# An antibody Fv at the surface of YoeB

## The starting interface

The starting design was an antibody Fv set against loops and strands of YoeB, a bacterial mRNA interferase. Every structure and binding outcome here came from computation, not from experiment.

Target: MVVEISRKFTKQYDKAPLVIRLSFQNRLRIFKEAPYAPILQNHWLKGEWLGHRSINITGDWRAIYFHIDEQRVVFRAIGTHSQLYNK

Starting design: VH: EVQLVESGAEVKKPGSSVKVSCKASGYTPTNYLDHWVRQAPGQGLEWMGGIMNIYGTPYYAQKFQGRVTITADESTSTAYMELSSLRSEDTAVYYCARITEETGSAIDVWGQGTTVTVSS VL: QSALTQPASVSGSLGQSVTISCTGTSSDVEGMDDVSWYQQHPGKAPNLMIYENKRASGVSNRFSGSKSGNTASLTISGLQAEDEADYYCSSMPPAVRIVFGGGTKLTVL

Modelled complex:
């Protein structure tokens, strides 16, 4: 799995607490080896995130990604459940 | 409430191309993903390709890679599927199929199907 | 192209229940988070019946879906003559494709 990071993701990531940034690095390591490992709760999204998938980081923090092709993904957003799904 | 209306039946010779259109009418949700599915006589459903995200990224089944092109015209609410280098085994009904915000990963709107017959 | 296995045919008598199975046969299918079910009458387009184990709008409560491990099931209770059709399961694996099962012909006796 080749992982790319969007500008929007980077902006949100840089504002996230240090513990969240470190947890994401650990989840990303797991994702690259086993993207469907149960701890990730990797699943399709609906609504405004149609065509995107979500992985869990810790607590209510999520990272949202989509596929470019079978082996390449772009992480599009990171935030709390409220930040990503509620206005 | 959305209807997908496909172009009419076509008879084609081997080696030629076919382009099927699919026009959406009625209320359209903000986000949707259009796909193409075919069905040969007496056979099952076969996914050909589609638009896999709201950014318009096309993706094609490996079997059709290099022969199929999926496009859309937002100004006319019309999707297109073009299949080139036709063979007799491409004789099938071709469906346009839509995944909407409601389901996220299931096709909830189908066109009526376009019969394409490839014969010499 | 199918990584989903369905029985070729099932049958049941009027008023009985039948279950159609859909089993993943590859590691790509083990990541399935959604299975959908489509009904197709002869000469007609498919019609969505079940997604996320929920009934699509307008679908009779006689139809229900479930999933356990890599096997999904469609159960039709109180069989009626109009239930005689072909049934397809489908999933959208994370690897950017849509997969259909081979289809199951339901005969109502």
């Amino acid at each position: 799995m080749v992982v790319e990071i969007s500008r929007k993701f980077t902006k949100q990531y840089d504002k996230a607490p240090l513990v969240i940034r470190l947890s994401f690095q650990n989840r990303l390591r797991i994702f690259k080896e086993a993207p469907y490992a149960p701890i990730l709760q990797n699943h399709w999204l609906k609504g405004e995130w149609l065509g995107h998938r979500s992985i869990n980081i810790t607590g209510d923090w999520r990272a949202i990604y989509f596929h470019i092709d079978e082996q390449r993904v772009v992480f599009r957003a990171i935030g709390t459940h409220s930040q990503l799904y509620n206005k | 409430e959305v209807q997908l209306v496909e172009s009419g039946a076509e008879v084609k010779k081997p080696g030629s191309s076919v382009k099927v259109s699919c026009k959406a009418s009625g209320y359209t949700p903000t986000n949707y993903l259009d796909h193409w599915v075919r069905q040969a006589p007496g056979q099952g459903l076969e996914w050909m390709g589609g638009i896999m995200n709201i950014y318009g990224t096309p993706y094609y089944a490996q079997k059709f890679q290099g022969r199929v092109t999926i496009t859309a015209d937002e100004s006319t609410s019309t999707a297109y599927m073009e299949l080139s280098s036709l063979r007799s085994e491409d004789t099938a009904v071709y469906y346009c199929a839509r995944i909407t915000e409601e389901t996220g990963s299931a096709i909830d709107v189908w066109g009526q199907g376009t019969t394409v017959t490839v014969s010499s | 192209q199918s990584a989903l296995t369905q029985p070729a045919s099932v049958s049941g008598s009027l008023g009985q229940s039948v279950t159609i199975s859909c089993t993943g046969t590859s590691s790509d299918v083990e990541g399935m988070d959604d299975v959908s079910w489509y009904q197709q009458h002869p000469g007609k387009a498919p019609n969505l019946m079940i997604y996320e184990n929920k009934r699509a709008s307008g679908v009779s409560n006689r139809f229900s879906g479930s999933k356990s491990g890599n096997t999904a099931s469609l159960t039709i209770s109180g069989l009626q003559a109009e239930d005689e059709a072909d049934y397809y399961c489908s999933s959208m694996p994370p690897a950017v494709r849509i997969v259909f099962g081979g289809g199951t012909k339901l005969t109502v006796l």

Binder residues carry H: or L: for the heavy or light chain, and target residues have no prefix. Numbering is sequential along each chain.

In the heavy chain, H:N31 and H:L33 rested on L50, while H:Y55 lay against H52 and F66 and hydrogen-bonded to H52 and R76. CDR-H3 reached G47 and W44. In the light chain, H:S105's partner W44 also met L:M92, and L:P94 sat against Y36 and R53 with a backbone hydrogen bond to H67. Salt bridges joined L:D33 to R53 and L:E52 to K46.

## CDR-L3 and the first two heavy-chain loops

The first variant, H:L33->K + L:P94->T, was predicted to bind far more weakly than the start. The Fv adopted a different pose: the lysine left L50 for T10 and a salt bridge with D14, and the threonine met E4 instead of the proline's partners. Either substitution could have unsettled the original arrangement. The start remained the incumbent, the best design so far.

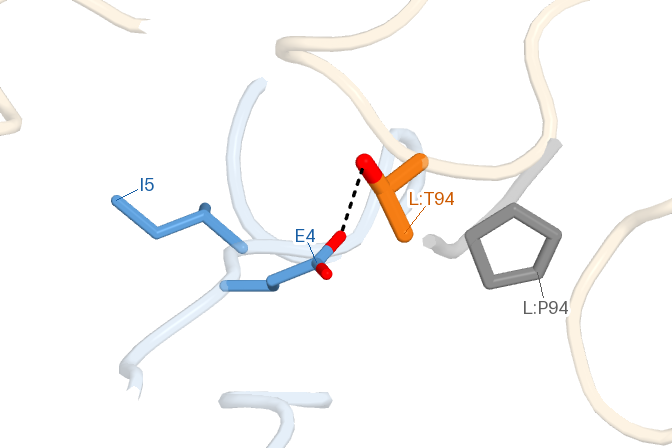
L:P94->T near E4 and I5, with the old binder laid onto the new pose, the old side chain gray, the new one orange and target residues blue. Throughout, dashed lines are the polar contacts of just the one model drawn; the discussion ignores those that don't recur across predictions.

With H:N53->I + L:P94->E, predicted binding was reduced. H:N53 had only grazed G51, F66 and H67, and isoleucine found no lasting contact. The glutamate lay against H67 but gave up the backbone hydrogen bond and the packing on Y36 and R53. That loss was a plausible cause, although the pair could not be separated.

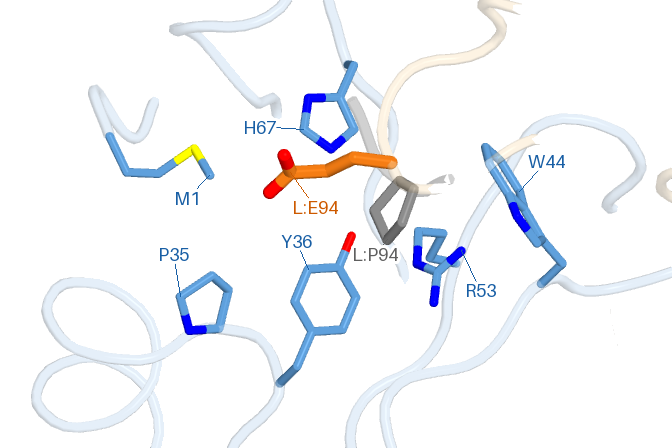
L:P94->E among target residues including Y36, W44, R53 and H67.

H:T57->I was predicted to bind better. Threonine had merely brushed I68, whereas isoleucine settled against F66. A larger, nonpolar side chain probably suited this aromatic patch on the target's strand, and the variant became the incumbent.

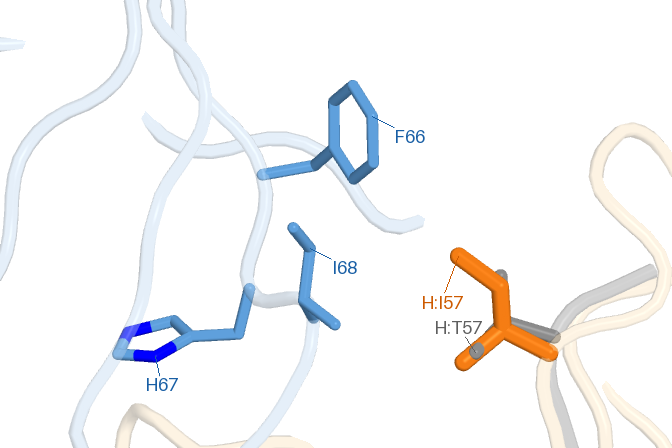
H:T57->I beside F66, H67 and I68.

H:I54->F + L:R97->I ranked far lower than that new incumbent. The heavy-chain position lost only a glancing contact with H52, but the light-chain position lost its salt bridge with E70, which isoleucine hardly reached. The missing charge pair offered the simplest explanation, though the bulkier phenylalanine may also have contributed.

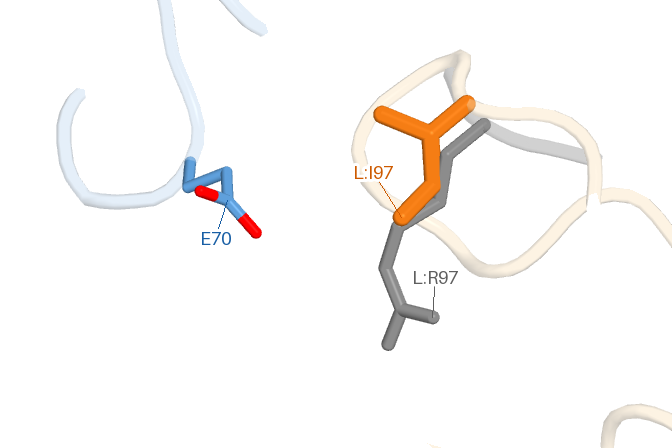
L:R97->I next to E70.

The combination H:Y32->V + L:P94->E was predicted to be deleterious. Tyrosine and valine both just skimmed L50. The glutamate again forfeited the proline's contacts, this time lying near E70, where like charges would be expected to repel. New packing of H:M52 on F66 and L:E30 on Y36 apparently did not compensate.

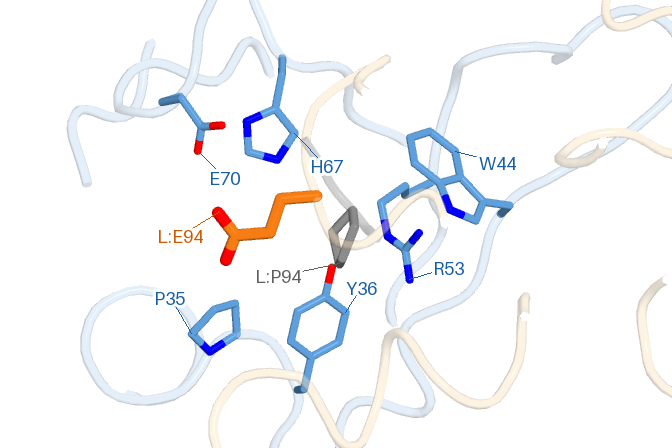
L:P94->E with surrounding target residues, including Y36, R53, H67 and E70.

For H:Y55->I alone, predicted binding was greatly reduced. Isoleucine kept contact with F66 but lost both the hydrogen bond and the packing at H52, and nearby H:I57 came away from F66. Nonpolar bulk seemed insufficient where tyrosine had supplied a long, flat side chain with a polar tip.

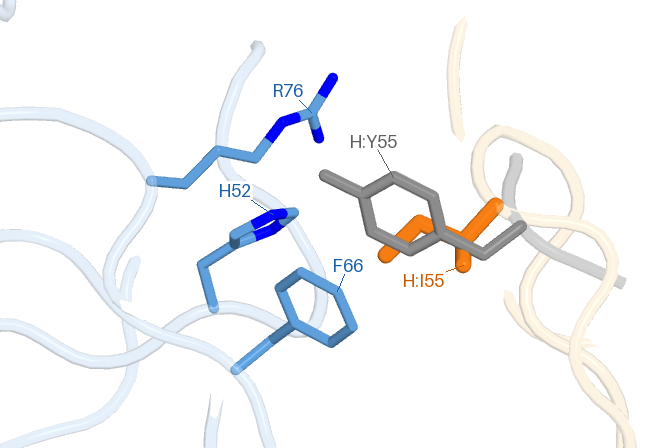
H:Y55->I with H52, F66 and R76.

## Around the target loop from W44 to H52

H:T103->I + L:D34->Y ranked higher. The heavy-chain position barely reached K46 before or after. In the light chain, an aspartate without a stable contact became a tyrosine that lay against W44 and hydrogen-bonded to its backbone. L:E30 also gained packing on Y36, and L:P93 a backbone hydrogen bond to W44. The contacts pointed toward the tyrosine without isolating it, and both substitutions were carried forward.

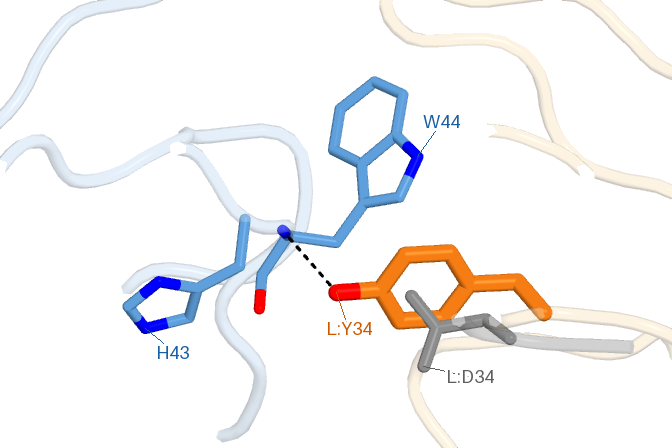
L:D34->Y beside H43 and W44.

Next, H:M52->F + L:Y34->D was predicted to bind worse. Phenylalanine added L50 and F66 to the methionine's contacts with G51 and H52. Restoring the aspartate, however, removed the tyrosine's hold on W44, and the recent gains at L:E30 and L:P93 disappeared too. This was consistent with a useful tyrosine, though a poorly fitting phenylalanine remained possible.

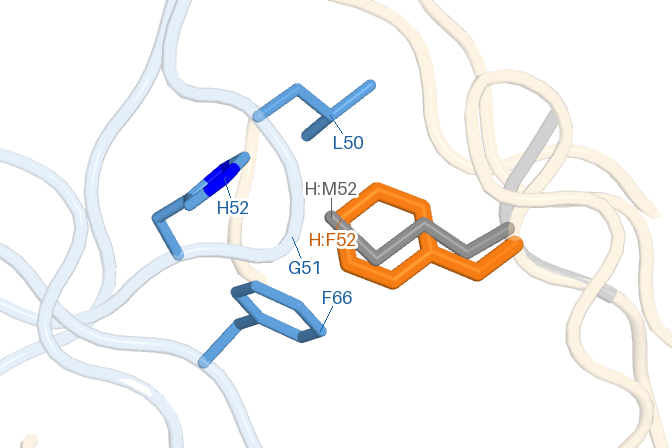
H:M52->F with L50, G51, H52 and F66.

Predicted binding was improved by H:S105->T + L:P93->G. In the incumbent, the serine no longer touched the target consistently, whereas threonine, with its extra methyl group, rested on W44. Glycine lost the proline's backbone hydrogen bond to W44, and L:P94 slipped off R53. Better packing on the tryptophan or a more flexible CDR-L3 may have outweighed those losses. Both substitutions joined the incumbent.

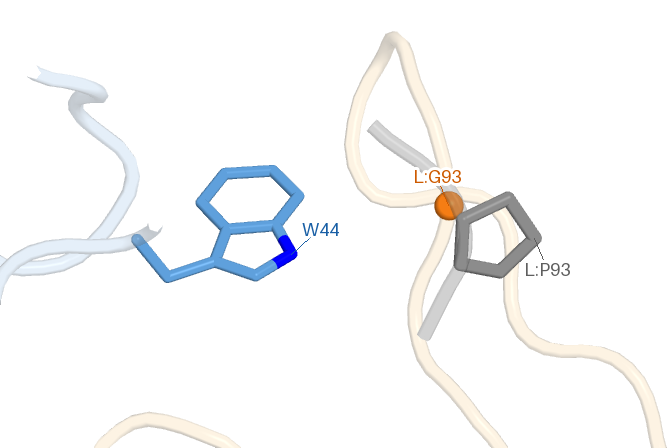
L:P93->G near W44.

H:G104->N was predicted to bind more weakly. Where glycine had made only faint contacts, asparagine hydrogen-bonded to the backbone of L45 and G47 and pressed against K46 and L50. Meanwhile, the backbone-to-backbone hydrogen bond between H:E101 and G47 was lost. Making room for a side chain probably disturbed the fit between the two loops, despite the added contacts.

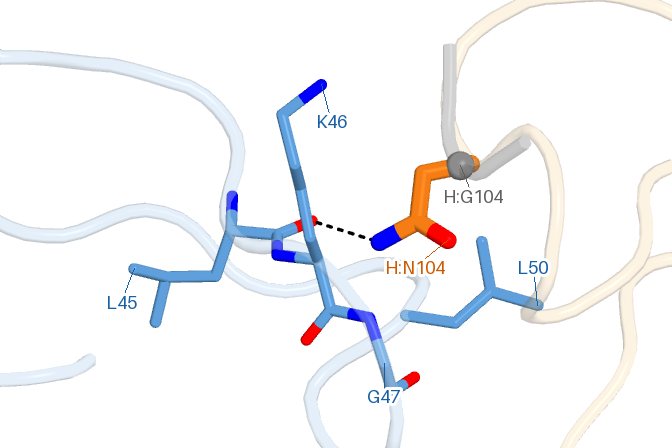
H:G104->N with L45, K46, G47 and L50.

H:N31->L + L:A95->T ranked lower. Leucine touched E48 and L50 but could not reproduce the asparagine's hydrogen bond to the E48 backbone. Threonine kept the alanine's contacts with H67 and E70 while losing D69. Either loss could have mattered.

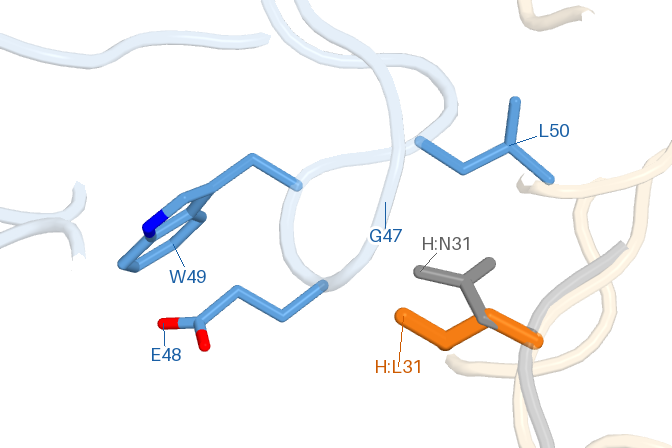
H:N31->L beside G47, E48, W49 and L50.

The pair L:K54->W + L:G93->Y was predicted to be neutral. Tryptophan removed a positive charge from beside K46 but made no lasting contact of its own, and tyrosine, like glycine, only brushed W44. Neither large ring found a real partner, and the incumbent stayed.

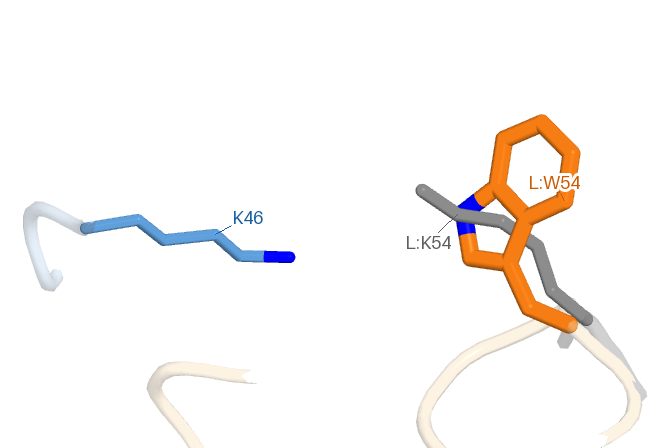
L:K54->W near K46.

H:G104->K + L:R97->S was predicted to bind far worse. The lysine lay against K46, which glycine had scarcely touched, and both the L:E52 salt bridge to K46 and the L:M92 backbone hydrogen bond to W44 vanished. Serine replaced the salt bridge to E70 with a hydrogen bond. Crowding at the loop and the loss of charge pairing were both plausible causes.

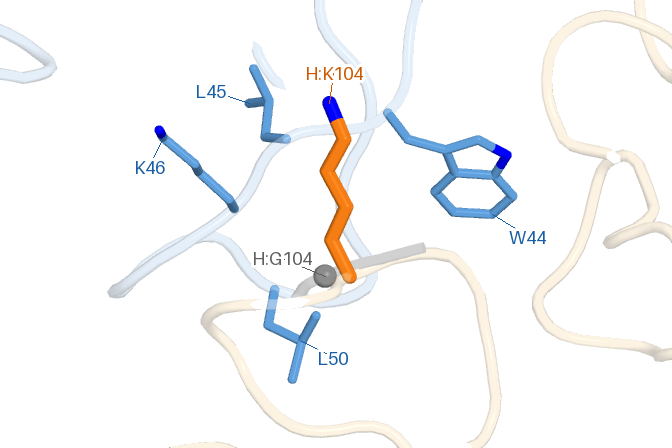
H:G104->K with W44, L45, K46 and L50.

## The H52 and R53 region and its neighbours

With H:Y55->M, predicted binding was reduced. Methionine reached F66 and R76 but lost the tyrosine's hydrogen bonds to H52 and R76, and neither it nor H:M52 packed against H52. As with isoleucine, a nonpolar replacement kept F66 and let go of H52, suggesting that engaging the histidine mattered.

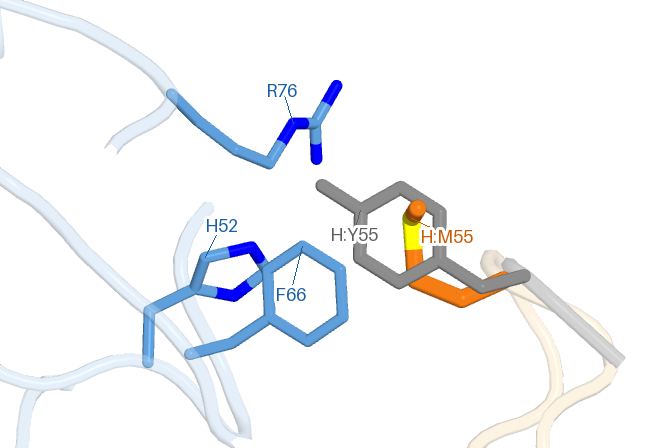
H:Y55->M with H52, F66 and R76.

H:N31->D + H:Y55->M ranked far lower than the incumbent. Methionine behaved as before, while aspartate stayed on L50 but lost the hydrogen bond to the E48 backbone. Because methionine alone had cost less, the aspartate appeared to add a penalty. Unlike asparagine, its charged side chain cannot donate a hydrogen bond, and it may also have been repelled by E48.

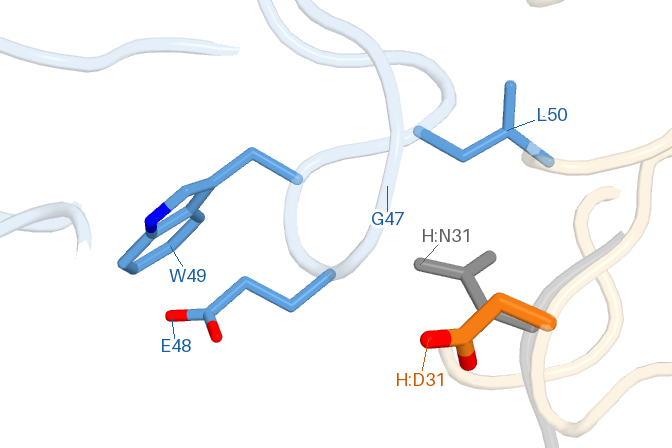
H:N31->D beside G47, E48, W49 and L50.

L:D33->N left predicted binding essentially unchanged. Aspartate had touched H43 and W44, hydrogen-bonded to the W44 backbone and formed a salt bridge with R53. Asparagine held none of these, although L:R97 gained packing on E70. The contacts did not explain so small an effect, and the substitution was not kept.

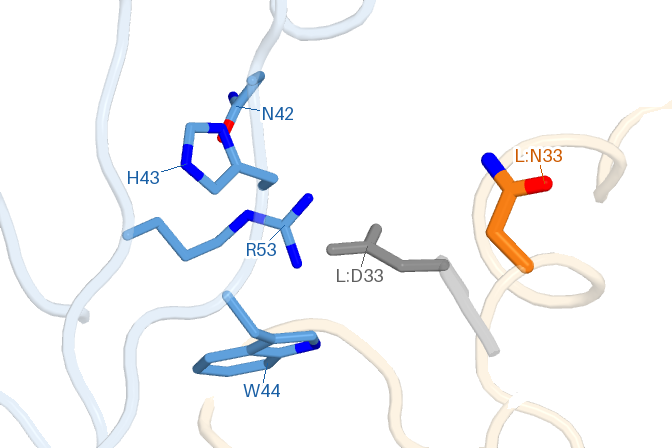
L:D33->N with N42, H43, W44 and R53.

## The whole interface

The best design carried H:T57->I + H:T103->I + H:S105->T + L:D34->Y + L:P93->G. It was predicted to bind far more tightly than the start, and its interface was modelled with confidence.

Final design: VH: EVQLVESGAEVKKPGSSVKVSCKASGYTPTNYLDHWVRQAPGQGLEWMGGIMNIYGIPYYAQKFQGRVTITADESTSTAYMELSSLRSEDTAVYYCARITEEIGTAIDVWGQGTTVTVSS VL: QSALTQPASVSGSLGQSVTISCTGTSSDVEGMDYVSWYQQHPGKAPNLMIYENKRASGVSNRFSGSKSGNTASLTISGLQAEDEADYYCSSMGPAVRIVFGGGTKLTVL

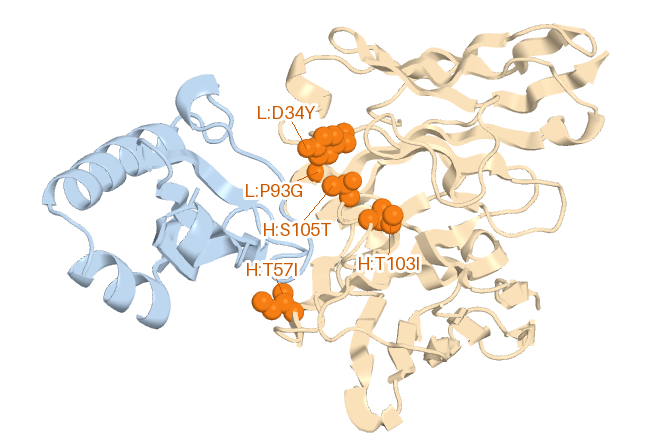
The whole final complex, with the target pale blue, the binder pale orange and side chains that differ from the start as orange spheres.

At H52, F66 and R76, the predictions favored a ring able to hydrogen-bond at H:Y55, with a nonpolar neighbour at H:I57. Along the loop from W44 to L50, they favored glycine at H:G104 and a neutral hydrogen-bond donor at H:N31.

Other preferences rested on paired substitutions and were less certain: a small branched residue at H:T105 against W44, proline at L:P94 against Y36, and a positive charge at L:R97 opposite E70. L:Y34 also accompanied better predicted binding, although its W44 contacts were not among the steady ones in the final model.

The changes to avoid were aliphatic replacements for H:Y55, added bulk at H:G104 and, more tentatively, acids at H:N31 or L:P94 and removal of the charge at L:R97. Overall, the predictions favored snug packing on F66 and W44 that preserved the hydrogen bonds to H52 and to the backbone of G47 and E48.